The target is a methyltransferase from Flavobacteriaceae, possibly a single domain of it: MDLKVYTHQEYKRYCLAEGSQHIVSEFALFQILKLIQKYNIKKILEVGVGIGTISGSILMYSRLEDLSLKVSGTEANSFCLNQIPQNLNGDYNQMNLYRDVRDLPNEEEYELVIIDGGENNLLEIKRKLVRCGIVVIEGDRADQVELVRKIFPRSRYVQLISLERNGEYSVKNTDDYQGGLKVIFTDPTIRHHFHWLKLKIITKLDFYNRKISK

The starting binder is a nanobody, numbered sequentially along its chain: QVQLVESGGGLVQAGDSLRLACAASGITFNFYAMGWFRQAPGKEREYIARISKDGSITYYADSVKGRYTISRDNAKNTAYLQMNSLKPEDTANYYCAASLVEGPGLTEEYYAYWGQGTQVTVSS

All structures and effects described here are computed predictions, assessed where the two proteins meet, and none is a measurement.

What does P104I do in the binder's CDR3? Predicted binding is weaker, and the variant cannot be placed reliably on the target. P104 only grazes the target's D103, so proline may matter more for holding the loop in shape. The starting design remains the template, the design on which each trial builds.

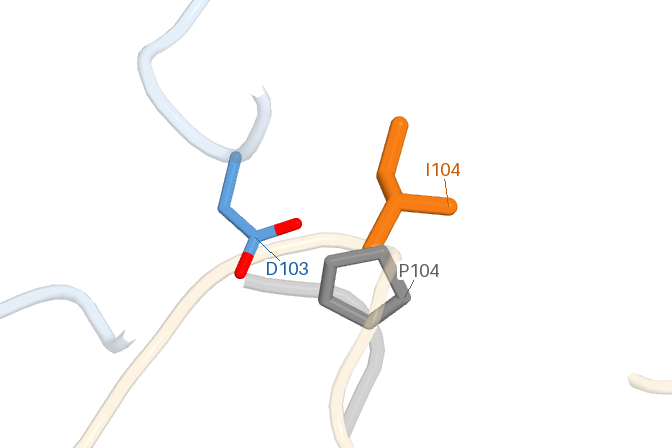
P104I beside the target's D103, with the old side chain in gray, the new one in orange and target residues in blue. These views use one predicted model apiece and draw its polar contacts as dashes; a bond that most other predictions lack is treated as absent in the text.

How does K53R, in CDR2, compare? Predicted binding is about the same. Lysine hydrogen-bonds to the backbone of the target's M95, while arginine's broader tip also bonds to the Y92 backbone and rests against that residue. Elsewhere, the binder's E109 loses its salt bridge to the target's R99, which may offset the gain. The template keeps lysine.

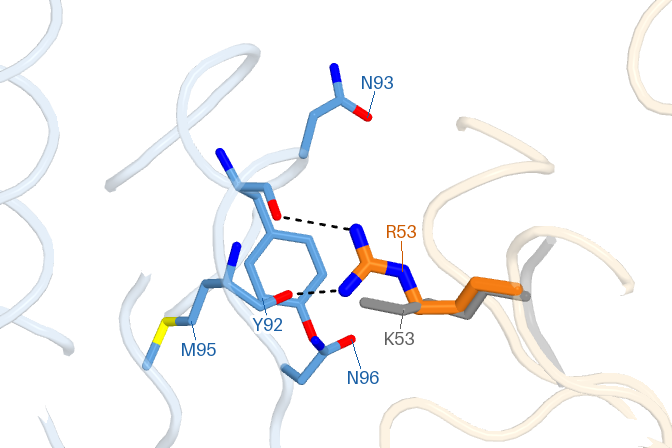
K53R with target residues Y92, N93, M95 and N96.

And L100R, in CDR3? The modelled interaction is essentially unchanged. Leucine lies against the target's helical residues L81 and P85, whereas arginine lies against L81 and N82. Both bond to the target's Y92 through their own backbone. One contact seems simply to replace another, and the substitution is not kept.

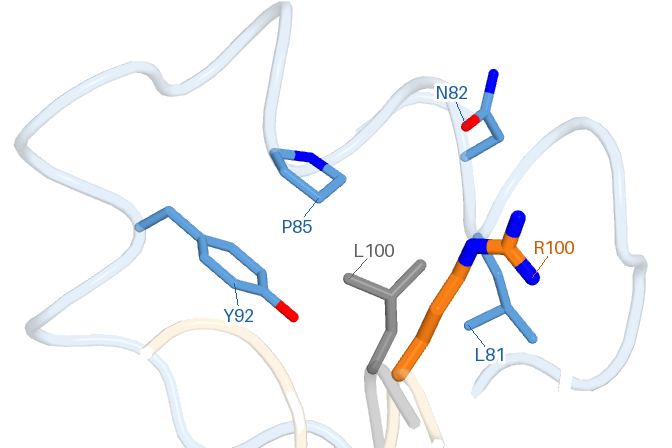
L100R with target residues L81, N82, P85 and Y92.

What happens next door with V101Y? Predicted binding is stronger. Valine sits against the target's L81, L97, Y98 and R99. Tyrosine keeps all four, reaches E75 and hydrogen-bonds to its backbone, while the binder's L100 and E102 gain contact with Y92 and N96, respectively. The site appears to suit a ring that covers nonpolar surface and ends in a polar group. This variant becomes the template.

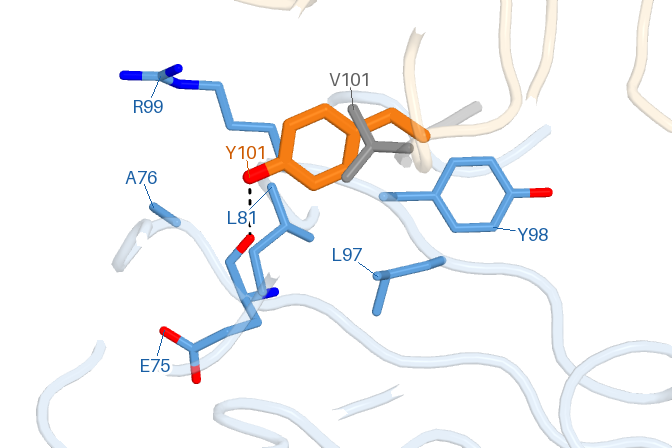
V101Y with target residues E75, A76, L81, L97, Y98 and R99.

What comes of L100M+G103N+Y110N, all in CDR3? The modelled interaction gets weaker. Methionine keeps the L81 and P85 contacts and trades side-chain contact with Y92 for L97, and the binder's N103 leans on Y98, which glycine hardly reached. However, Y110 lay against the target's R99 and hydrogen-bonded to its D103, and the shorter asparagine merely brushes R99. The binder's K53 also loses its bond to M95. Losing tyrosine is a plausible cause, but the trial cannot separate the three substitutions, and none is kept.

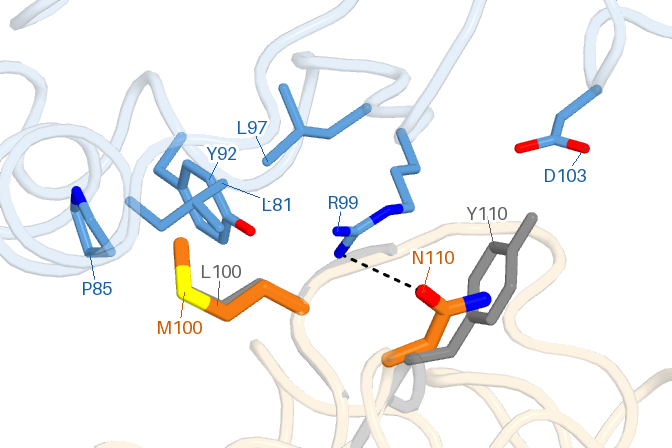
L100M and Y110N with target residues L81, P85, Y92, L97, R99 and D103.

How does the binder respond to F31W+Y101E+E102R? Predicted binding is much weaker, with no dependable placement on the target. In the template, F31 of CDR1 rests on the target's P85, Y92 and N93, while E102 touches N96 and Y98 and pairs backbone to backbone with the strand at L97. A larger ring at 31, an acid near the target's E75 or the charge reversal at 102 could each be responsible. The template stands.

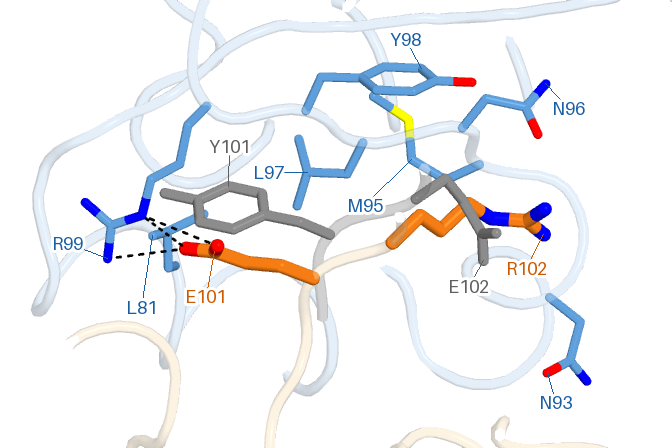
Y101E and E102R with target residues including L81, N96, L97, Y98 and R99.

What about K53R+Y101V+Y110D? The modelled interaction gets far weaker, and the arrangement of the complex is uncertain. Returning to valine gives up the group that bonded to the target's E75, and aspartate replaces Y110's ring with a negative charge near the target's acidic D103. Since R53 and V101 were tolerated together earlier, Y110D is the natural suspect, though it is not tested alone. All three are discarded.

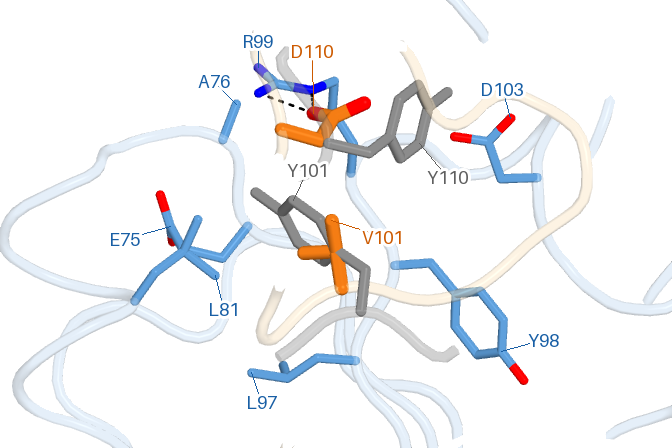
Y101V and Y110D with target residues including E75, L81, L97, R99 and D103.

What does Y101K do by itself? It leaves predicted binding much weaker, without a trustworthy bound structure. Lysine lacks the broad face that tyrosine lays against the target's L81, L97 and Y98, and it would bring a positive charge close to R99. Uncharged valine was tolerated here, so charge may be the greater problem. Tyrosine stays.

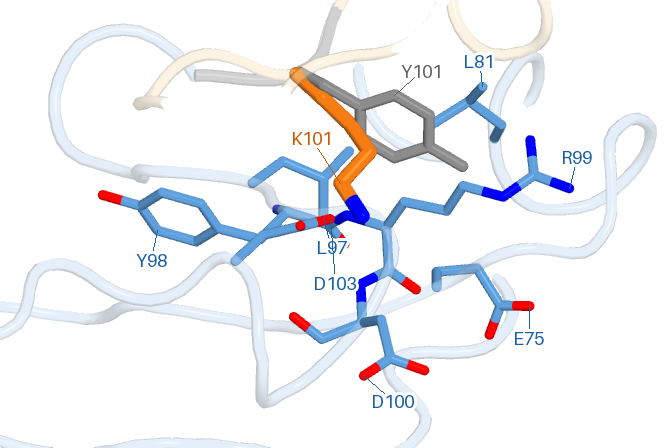
Y101K laid onto the template's pose, with target residues including E75, L81, L97, Y98 and R99.

What is the effect of K53H? Predicted binding becomes far weaker, and no convincing placement emerges. In this template, K53 hydrogen-bonds to the backbone of the target's Y92 and M95. Histidine is shorter, stiffer and mostly uncharged, so it probably cannot reach those carbonyl oxygens as lysine and arginine do. Lysine is retained.

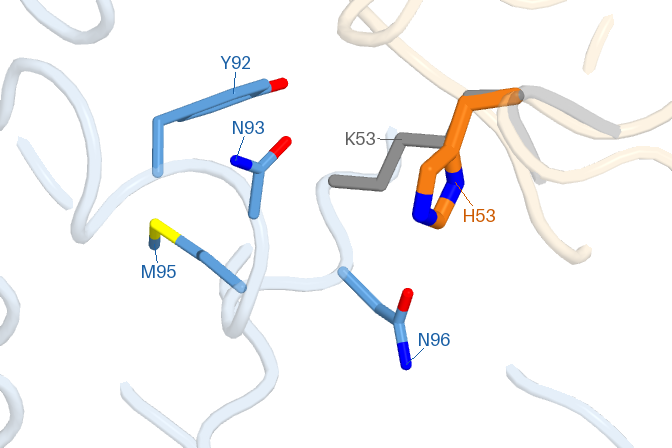
K53H laid onto the template's pose, with target residues Y92, N93, M95 and N96.

How does L100Q fare? The modelled interaction gets stronger. Glutamine gives up leucine's contact with the target's P85, keeps those with L81 and Y92, and adds a hydrogen bond to the L81 backbone, which neither arginine nor methionine made. Its amide may be well placed for this partly polar patch. The binder's Y113 also gains a bond to N82, while K53 loses its bond to M95. Q100 joins Y101 in the template.

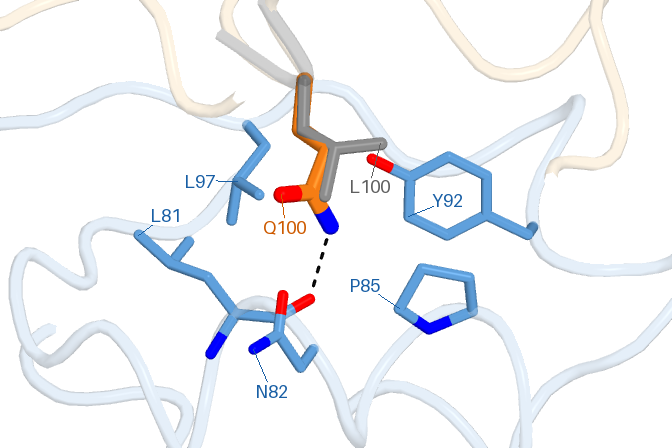
L100Q with target residues L81, N82, P85, Y92 and L97.

What follows from S52N+K53R+Y113V? Predicted binding is stronger than for the template. Lysine now only skims the target's Y92 and M95, whereas arginine hydrogen-bonds to the backbone of both, and the side chain of the binder's Q100 gains a bond to Y92. Neither serine nor asparagine at 52 makes lasting contact, and V113 forfeits tyrosine's bond to N82. Arginine offers a tempting explanation, but alone it made no difference in the starting design, so the credit belongs to the group. All three carry forward.

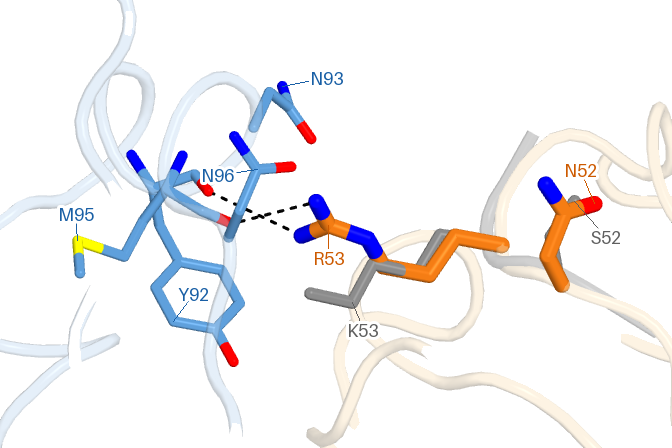
K53R and S52N with target residues Y92, N93, M95 and N96.

What does the reversal Q100L do in this setting? The modelled interaction gets much weaker. Leucine regains the target's P85 and bonds to Y92 through its backbone, but cannot make glutamine's side-chain bonds to Y92 and the L81 backbone. New contacts from the binder's N30 to N93, R53 to Y92 and Y101 to E75 do not compensate. The amide's hydrogen bonds seem to be worth more than added nonpolar contact, and Q100 stays.

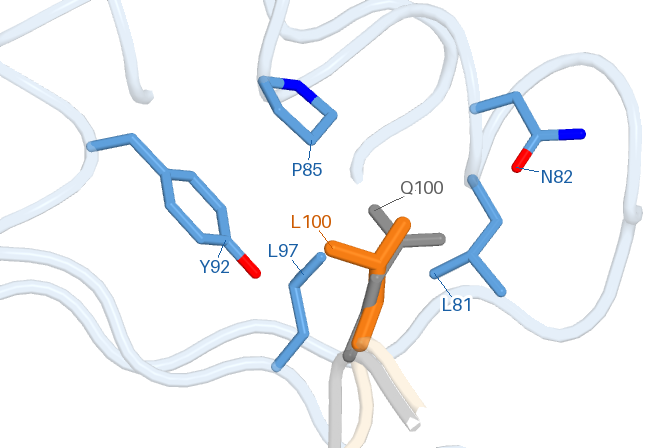
Q100L with target residues L81, N82, P85, Y92 and L97.

And the reversal Y101V, on its own? Predicted binding is weaker. Valine still meets the target's L81, L97, Y98 and R99, but the bond to E75 disappears. The binder's Q100 switches a hydrogen bond from Y92 to N82 and E102 leaves N96, although N30 and R53 gain contact with N93 and Y92. Tyrosine may therefore help position its neighbors as well as reach E75. It remains in the template.

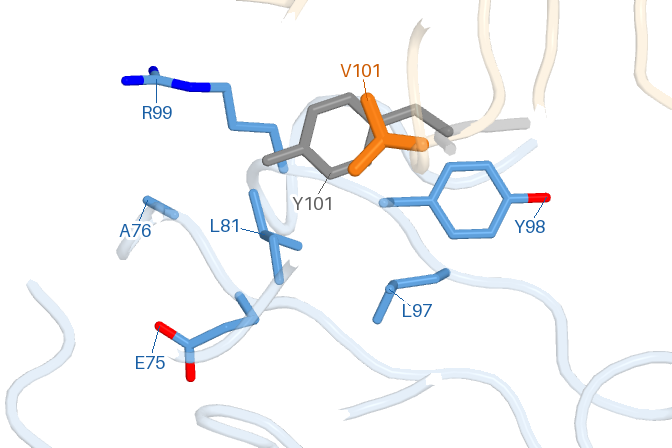
Y101V with target residues E75, A76, L81, L97, Y98 and R99.

What does N30F bring to CDR1? The modelled interaction gets weaker. Asparagine scarcely reaches the target's N93, and phenylalanine settles against it, so the contacts do not explain the loss. A nonpolar ring may be a poor partner for that polar side chain. The template keeps N30.

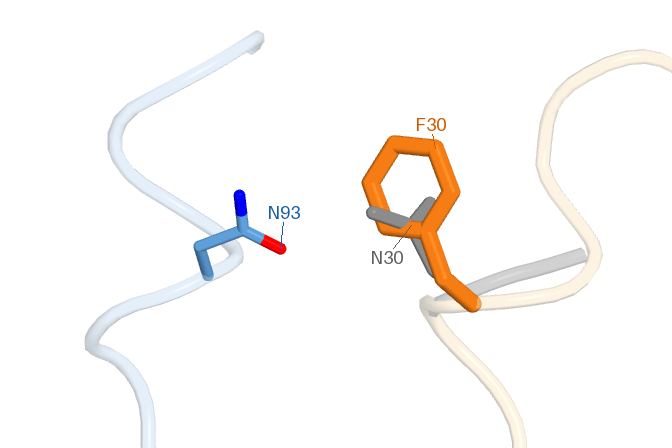
N30F beside the target's N93.

Where does R53I lead? Predicted binding is far weaker, and the binder's position on the target is in doubt. Isoleucine's short, branched side chain cannot donate the hydrogen bonds that arginine makes to the backbone of the target's Y92 and M95. Together with histidine, this suggests that the position needs length and positive charge. R53 is kept.

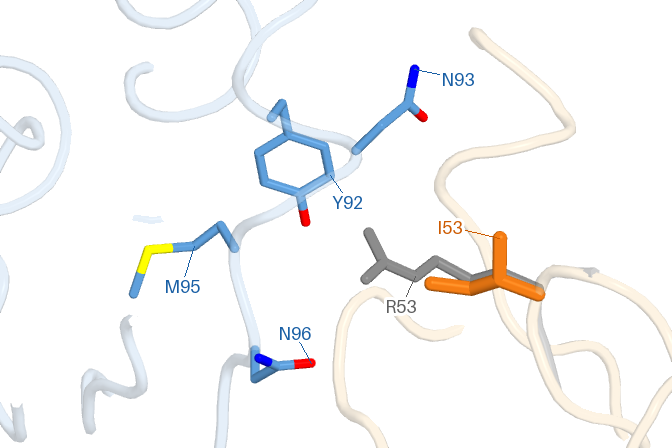
R53I laid onto the template's pose, with target residues Y92, N93, M95 and N96.

What happens with F31I+Q100R+Y101G? The modelled interaction gets much weaker, with no reliable structure for the complex. The substitutions remove the ring resting on the target's P85, Y92 and N93, the amide bonded to L81 and Y92, and the entire side chain spanning E75 to R99. Glycine may also loosen CDR3. Their shares of the loss cannot be separated, and the template is unchanged.

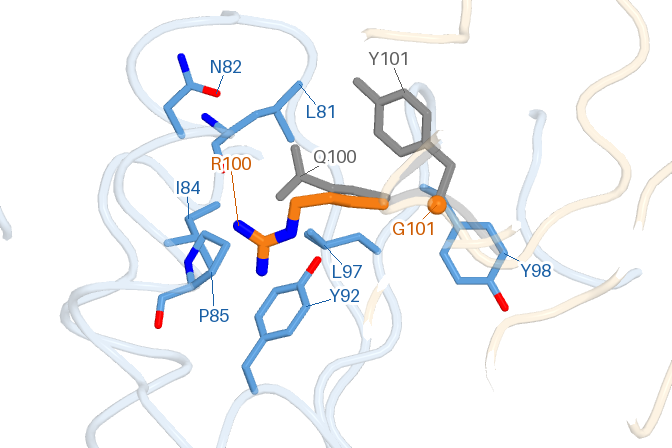
Y101G and Q100R laid onto the template's pose, with target residues including L81, P85, Y92, L97 and Y98.

The best design overall carries S52N+K53R+L100Q+V101Y+Y113V. Its predicted binding is much stronger than that of the starting nanobody, and its interface is modelled with confidence.

Its sequence is: QVQLVESGGGLVQAGDSLRLACAASGITFNFYAMGWFRQAPGKEREYIARINRDGSITYYADSVKGRYTISRDNAKNTAYLQMNSLKPEDTANYYCAASQYEGPGLTEEYYAVWGQGTQVTVSS

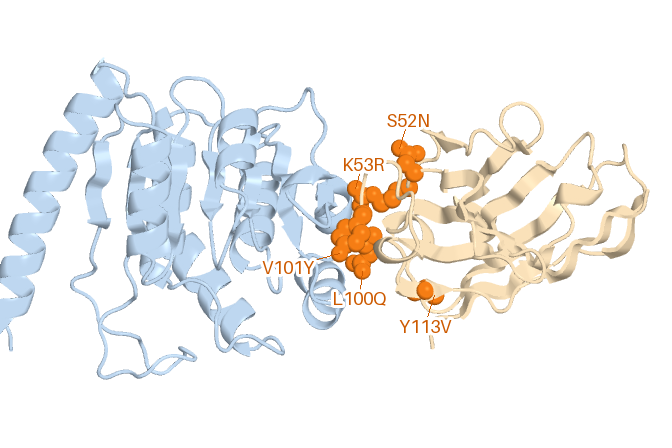
The final complex, with the target in pale blue, the binder in pale orange and side chains that differ from the start as orange spheres.

Against this target, the predictions favor side chains that combine close contact with hydrogen bonds to the target's backbone. The clearest preferences, each supported by a substitution and its reversal, are glutamine at binder position 100, bonding to L81 and Y92, and tyrosine at 101, covering L81 and L97 through R99 while reaching E75. Position 53 favors a long, positive donor for the Y92 and M95 backbone, with arginine in the best design.

The binder's F31 on P85, Y92 and N93, E102 along the L97 strand, and E109 and Y110 at R99 complete the interface, with Y110 also bonding to the target's D103. These are reasonable to retain, though none is changed alone. The predictions argue against lysine at 101, histidine or isoleucine at 53, phenylalanine at 30 and isoleucine in place of P104, and they show that added contact alone need not mean stronger modelled binding.